Student: Which surface of the target does this nanobody cover?

Tutor: It covers a helix, the neighboring strand and adjoining loops of a DUF402 domain-containing protein from Kurthia. Every structure and binding outcome here is computed, with nothing measured.

Student: Here are the sequences, numbered sequentially rather than by an antibody scheme.

Target: MKLPPGITGFFDGSASFQMVDSKKFRSICYEVSMHPAIKLLTIQEATYPVNYMCAKFVFYNEPIQVVMNAYYPLFTTTVIAEDGHFVFCDLPEEFCLFEQHYQCITVEDLERMIEEHYLEQLSEVEREQVAFWKPERLGEVIFNAWD

Starting binder: DVQLVESGGGLVQAGGSLRLSCAASGFTFNVVLMYWGRQAPGKGREWVSGILISNGKTAYASSVKGRFTISRDNAKNTLYLQMNNLKPEDTALYYCVKVDAEELDGSSEIILFYYWGQGTQVTVSS

Folding the sequences together gives this model.
Amino acid sequence: MKLPPGITGFFDGSASFQMVDSKKFRSICYEVSMHPAIKLLTIQEATYPVNYMCAKFVFYNEPIQVVMNAYYPLFTTTVIAEDGHFVFCDLPEEFCLFEQHYQCITVEDLERMIEEHYLEQLSEVEREQVAFWKPERLGEVIFNAWD
Amino acid sequence: DVQLVESGGGLVQAGGSLRLSCAASGFTFNVVLMYWGRQAPGKGREWVSGILISNGKTAYASSVKGRFTISRDNAKNTLYLQMNNLKPEDTALYYCVKVDAEELDGSSEIILFYYWGQGTQVTVSS
Repeated sequence: MKLPPGITGFFDGSASFQMVDSKKFRSICYEVSMHPAIKLLTIQEATYPVNYMCAKFVFYNEPIQVVMNAYYPLFTTTVIAEDGHFVFCDLPEEFCLFEQHYQCITVEDLERMIEEHYLEQLSEVEREQVAFWKPERLGEVIFNAWD
Repeated sequence: DVQLVESGGGLVQAGGSLRLSCAASGFTFNVVLMYWGRQAPGKGREWVSGILISNGKTAYASSVKGRFTISRDNAKNTLYLQMNNLKPEDTALYYCVKVDAEELDGSSEIILFYYWGQGTQVTVSS
């Protein structure tokens, strides 16, 4: 698995990029919340320093969030640990509507340790960010808040 | 000031039908979802049926699917629930919920607001 250029949200200024359609993401969030076990609380669009959109839900009385990369149609479900880091979760079946529109990254892939061959396609600006922040897992590169 | 007023409840024999209405008044703003819930005596609240405002897509709890039909009028101010083949276990206080989405100025955050009606009683005798 090689990370595509621009996935981190850092660009060299000459590159063109297109953000994932946030209106479509919101519409899917509203539709998923029709399920009796799912209550949608907030949707946060991607703004600096965050490279992802985040929808916060209550699912069977427990918090869960859907995070979606702002530049590639890649998502996962997470909970937030007490120290604030993402705990990546297998996609609950009740959220499967997201998979009809977007690619769910598996927990296995998100938990992979950072290795150079995953980073080969990243831009120089992006590789500089990885060198500075020193993420441990691929999921931390794909979904980041690097300021 | 948003108000939701349910009506159309009453006493009905098993196998009968009722049509509930939920009239929304006050400022209506960015409605994304409306739904019916119910609460039977001594029980928690149960989700019954919902309708997505953007495309009219509906969903139903398994206990009522095929017997209940949710709809709204073209003015989008009134939500309906047609209840057919009623059973004693459908006895409950039925309430409507309106879910609004509001984008906060100067932020990229959308917050969901939930407005609740007081409910209308449905009693199904055996």

How do they meet?

Tutor: Binder V32, L33, W47, L52 and A59 gather around target Y30, E31, M34 and P36, and binder K57 forms a salt bridge with that glutamate. In CDR3, S108, I110 and L112 pair backbone to backbone with target E45, I43 and L41.

Student: Each trial alters the incumbent, the best binder so far, and is compared with it. What do L112→I and Y114→F in CDR3 do?

Tutor: They are predicted to impair binding. Isoleucine keeps the backbone pairing but leaves target Y30. Phenylalanine still lies against target K39, but has no hydroxyl to bond with the backbone of target L40.

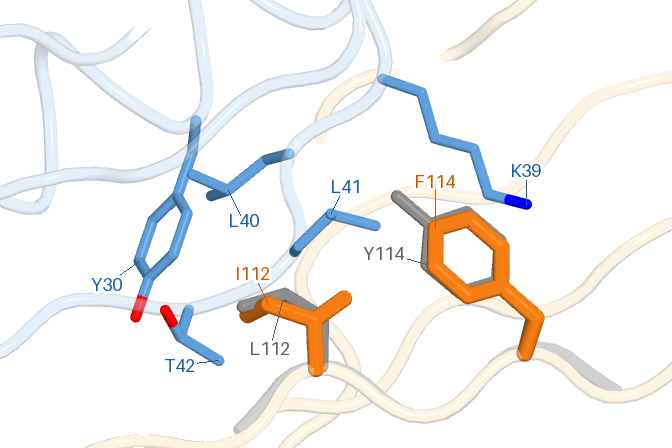
L112→I and Y114→F near target Y30, K39 and L40, with old side chains gray, new ones orange and target residues blue. Dashes in these pictures mark polar contacts in a single prediction; the discussion ignores those that don't recur across predictions.

Student: And V32→F in CDR1 with L52→I in CDR2?

Tutor: Predicted binding is far weaker. Position 32 still meets target Y30, while 52 trades that ring for target M34. Extra bulk or altered branching may fit the helix poorly.

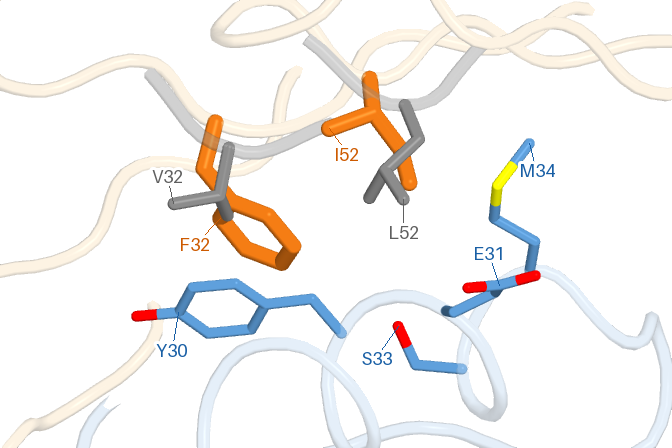
L52→I and V32→F beside target Y30, E31 and M34.

Student: What about L52→P, N55→G, S108→A and Y114→W?

Tutor: This scores far below the incumbent. No reliable placement emerges, so contacts cannot explain it, though proline might distort CDR2.

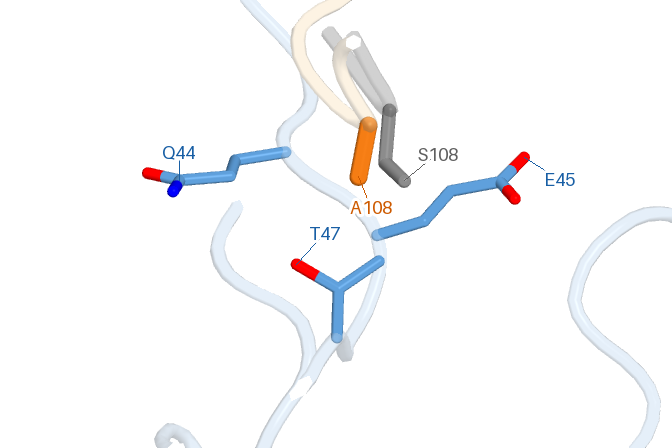
S108→A beside target Q44, E45 and T47.

Student: How about S108→Y with Y114→W?

Tutor: Predicted binding is essentially unchanged, so neither is kept. Binder Y108 adds contacts with target Q44 and T47. Tryptophan, which can also donate a hydrogen bond, preserves the link to target L40.

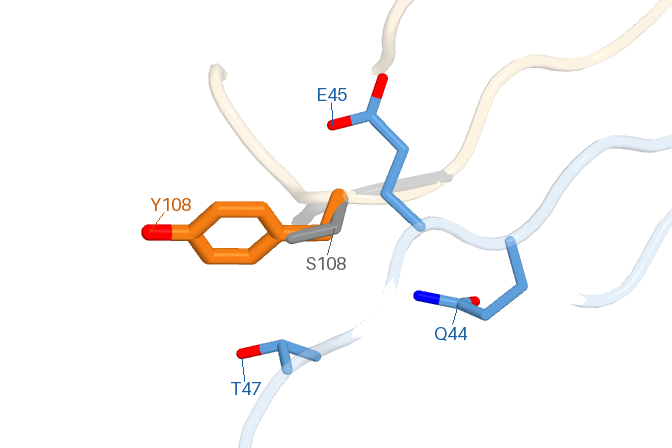
S108→Y near target Q44, E45 and T47.

Student: What happens with V32→F and Y114→E?

Tutor: The pair is computed to be strongly unfavorable. Binder F32 still touches target Y30. Glutamate gains a salt bridge with target K39, but gives up the ring's packing there and the bond to target L40.

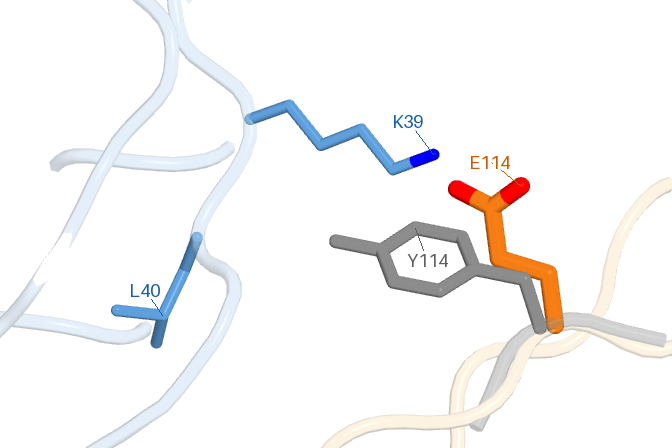
Y114→E beside target K39 and L40.

Student: And L33→T in CDR1 with I110→S in CDR3?

Tutor: Predicted binding is weaker. Threonine still meets target M34, while serine hydrogen-bonds to target R26 instead of resting against it. Both shed nonpolar surface, which the new bond may not repay.

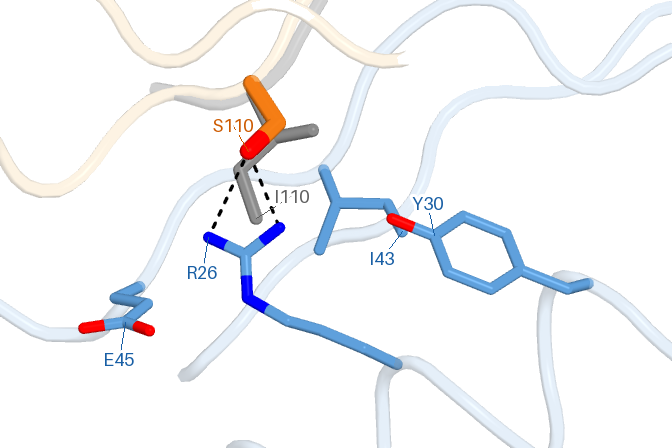
I110→S among target R26, I43 and E45.

Student: How do V32→L and L52→S fare?

Tutor: This is expected to be a much weaker binder. The original residues both touch target Y30, and the variant has no dependable pose to compare. Serine may be too small and polar to cover the helix.

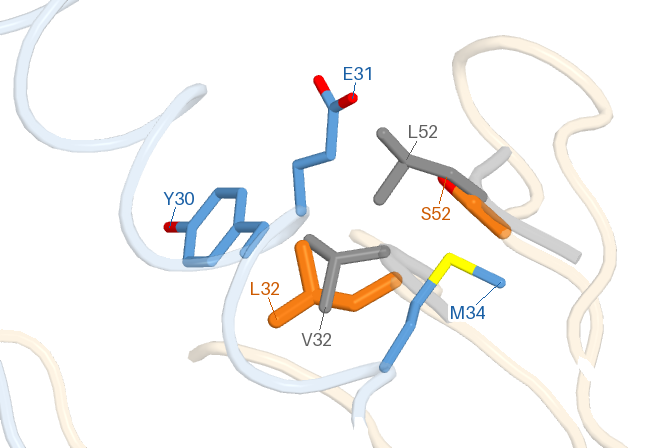
L52→S and V32→L near target Y30, E31 and M34.

Student: What do E109→L and I110→Y do?

Tutor: They are predicted to improve binding, and both enter the incumbent. Leucine settles against target T42 and Q44, which glutamate only grazed. Tyrosine keeps the backbone pairing and spans target R26 and E45. Binder S107 and S108 also gain hydrogen bonds to target Q44, suggesting a closer fit along the strand.

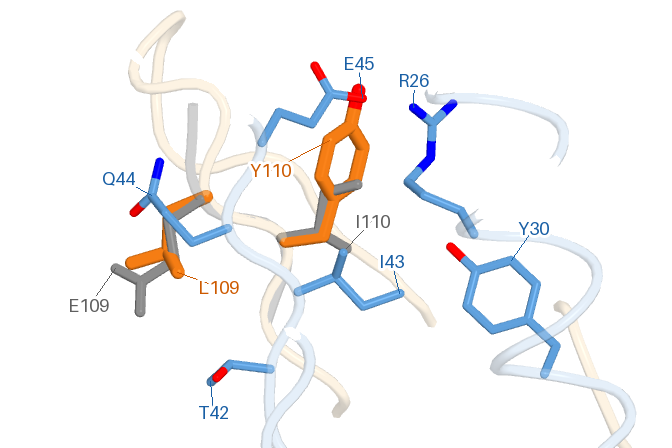
I110→Y and E109→L beside target R26, T42, Q44 and E45.

Student: And S54→D in CDR2, with S107→T, S108→G and L109→E?

Tutor: They score level with the incumbent, which stays. Glycine keeps the backbone pairing with target E45, and threonine the bond to target Q44, while aspartate makes no lasting contact. Glutamate loses leucine's packing, so that packing may be dispensable here.

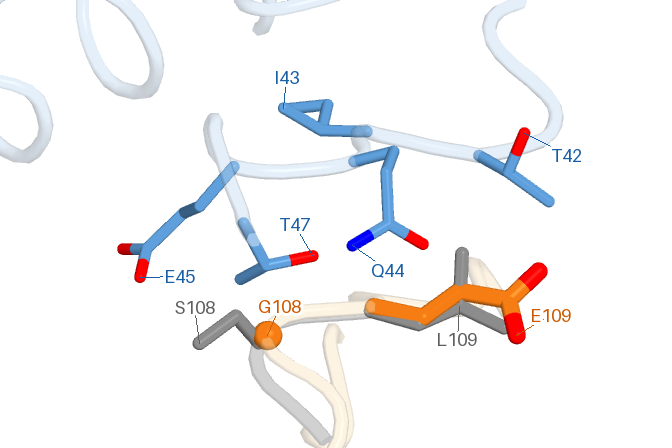
S108→G and L109→E along target T42, Q44 and E45.

Student: What about L33→M, S108→G, I111→V and L112→M?

Tutor: Predicted binding is stronger, and all four are carried forward. Binder M112 reaches target Y30, which the incumbent's leucine no longer touched. Binder M33 stays on target M34, glycine retains its backbone pairing, and valine remains peripheral. Methionine's flexible reach between strand and helix may help, but no substitution is isolated.

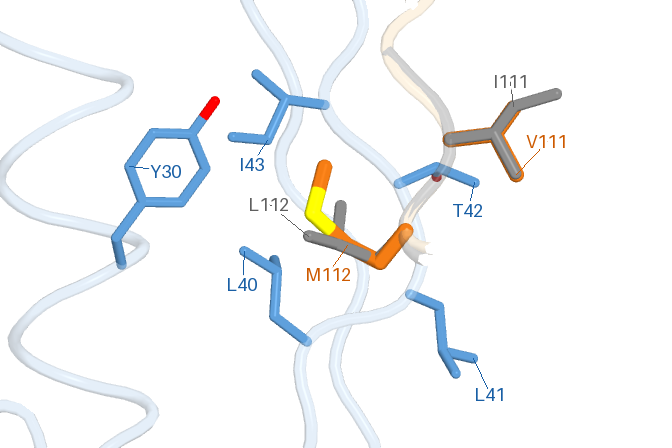
L112→M and I111→V near target Y30, L40, L41 and T42.

Student: What comes of F29→P, N55→S, L109→E and M112→E?

Tutor: They are predicted to impair binding severely. Binder E112 loses target Y30 and the backbone pairing with target L41, and binder E109 leaves target Q44. A charge probably suits the nonpolar site at 112 poorly. Positions 29 and 55 lie outside the interface, though proline could reshape CDR1.

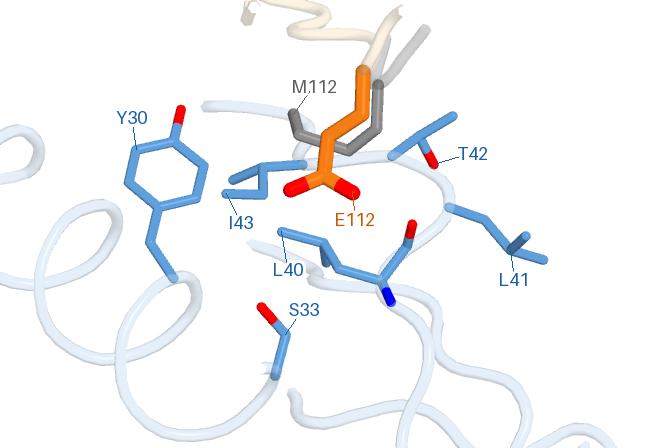
M112→E among target Y30, L40 and L41.

Student: And L52→I, Y110→V, V111→F and Y114→F?

Tutor: The set scores far below the incumbent. Valine keeps the backbone pairing but loses tyrosine's packing against target R26, I43 and E45, and binder F114 drops the bond to target L40. Isoleucine retains the helix contacts, and binder F111 gains target T42, apparently too little to compensate.

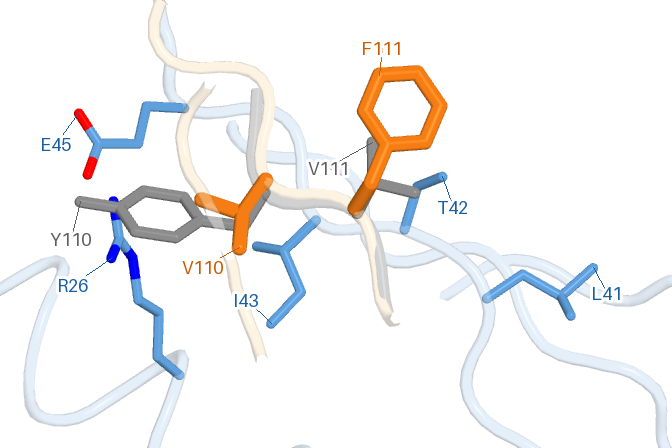
Y110→V and V111→F beside target R26, T42, I43 and E45.

Student: How about E102→D and E103→P in CDR3?

Tutor: They are computed to be neutral and are not adopted. Neither position holds the target before or after, which may explain the tolerance, although contacts with target I43 and Q44 slip elsewhere.

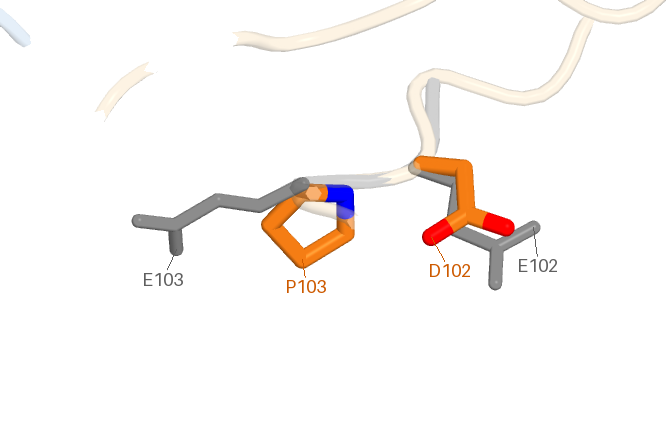
E103→P and E102→D, with no target residue close enough to draw.

Student: And S54→D with S107→T?

Tutor: Predicted binding is about the same, so the incumbent stands. Position 54 stays free of the target, and 107 bonds to target Q44 through its backbone, which threonine can do equally well.

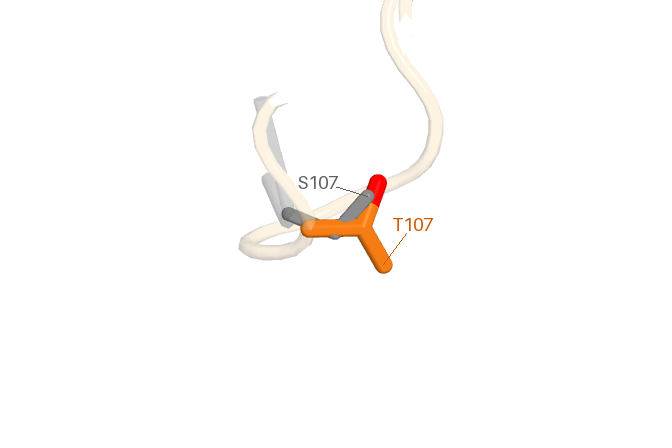
S107→T, with no target residue near enough to show.

Student: What do V31→A, S54→D, N55→S and F113→K do?

Tutor: Predicted binding is much weaker. None of these positions steadily touches the target, so direct contacts do not explain it. Yet binder V32 leaves target Y30 and binder L109 leaves target T42, suggesting that V31 or F113 might support the binder's loops.

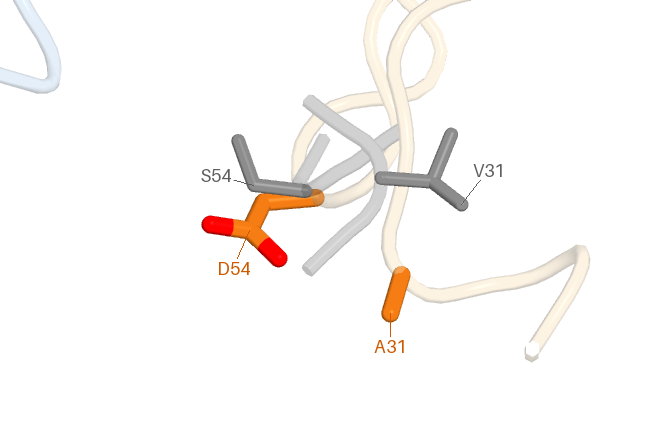
V31→A and S54→D, with the old binder laid onto the new pose.

Student: What about G50→Y in CDR2, with S107→G, Y110→I and Y114→F?

Tutor: This trial is computed to be highly unfavorable. Binder Y50 gains target E31 and M34, but W47, L52 and A59 lose contacts nearby, perhaps through crowding. Isoleucine no longer reaches target E45, and positions 107 and 114 lose their hydrogen bonds.

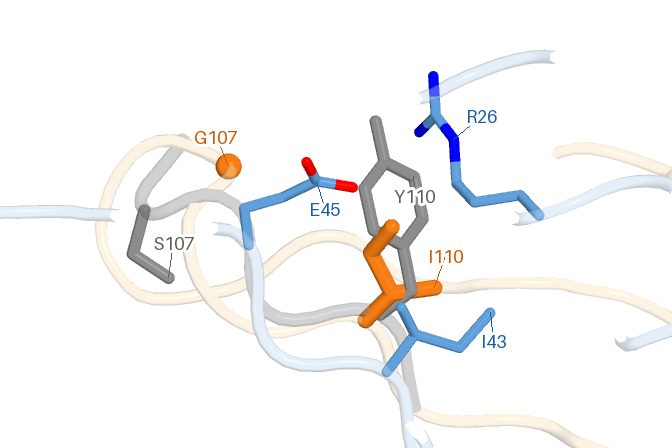
Y110→I and S107→G near target R26, I43 and E45.

Student: And L52→R, Y110→I, V111→Y and M112→S?

Tutor: That design is expected to be a far weaker binder. Serine keeps the backbone pairing but abandons the packing against target Y30, L40 and L41, probably leaving a gap. Arginine trades target E31 for S27, isoleucine covers less of the strand, and binder Y111 adds target T42.

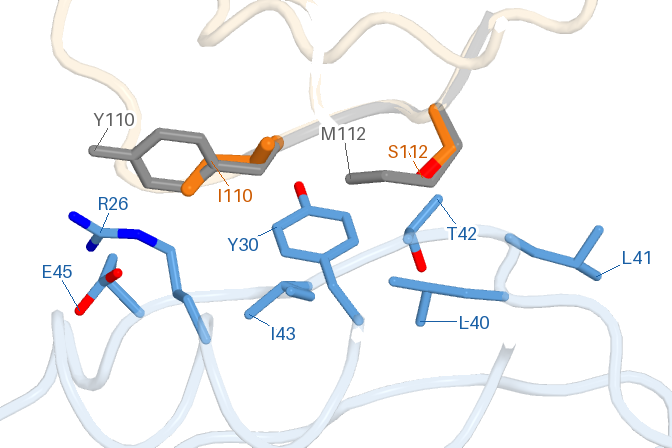
Y110→I and M112→S among target R26, Y30, L41 and I43.

Student: Which design is best overall?

Tutor: The one carrying L33→M, S108→G, E109→L, I110→Y, I111→V and L112→M. It scores above the start and has a confidently predicted interface.

Final binder: DVQLVESGGGLVQAGGSLRLSCAASGFTFNVVMMYWGRQAPGKGREWVSGILISNGKTAYASSVKGRFTISRDNAKNTLYLQMNNLKPEDTALYYCVKVDAEELDGSGLYVMFYYWGQGTQVTVSS

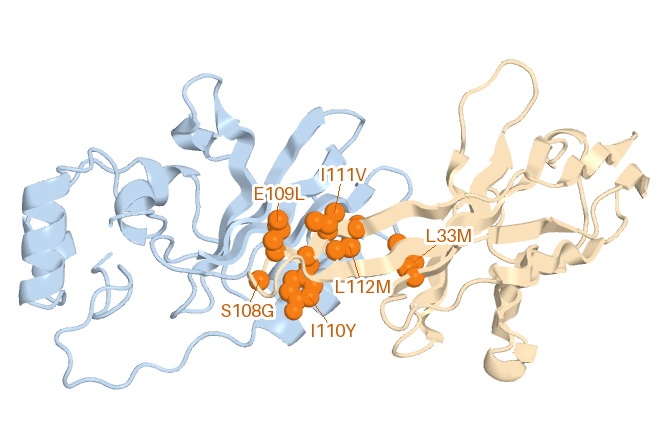
The final complex, with the target pale blue, the binder pale orange and side chains that differ from the start as orange spheres.

Student: What does this target want from a binder?

Tutor: The predictions favor a CDR3 that pairs with the target strand through backbone positions 108, 110 and 112. They favor tyrosine at 110 across target R26 and E45, methionine at 112 reaching target Y30, and an aromatic hydrogen-bond donor at 114. Over the helix, the preferred binder keeps compact V32, nonpolar M33, W47 and L52, tiny G50 and the K57 salt bridge. Binder positions 54, 102, 103 and 107 to 109 appear tolerant.

Since substitutions come in groups, individual blame is uncertain. Still, the predictions argue against small residues at 110, polar ones at 112, bulk at 32 or 50, and replacing binder L52 or F113.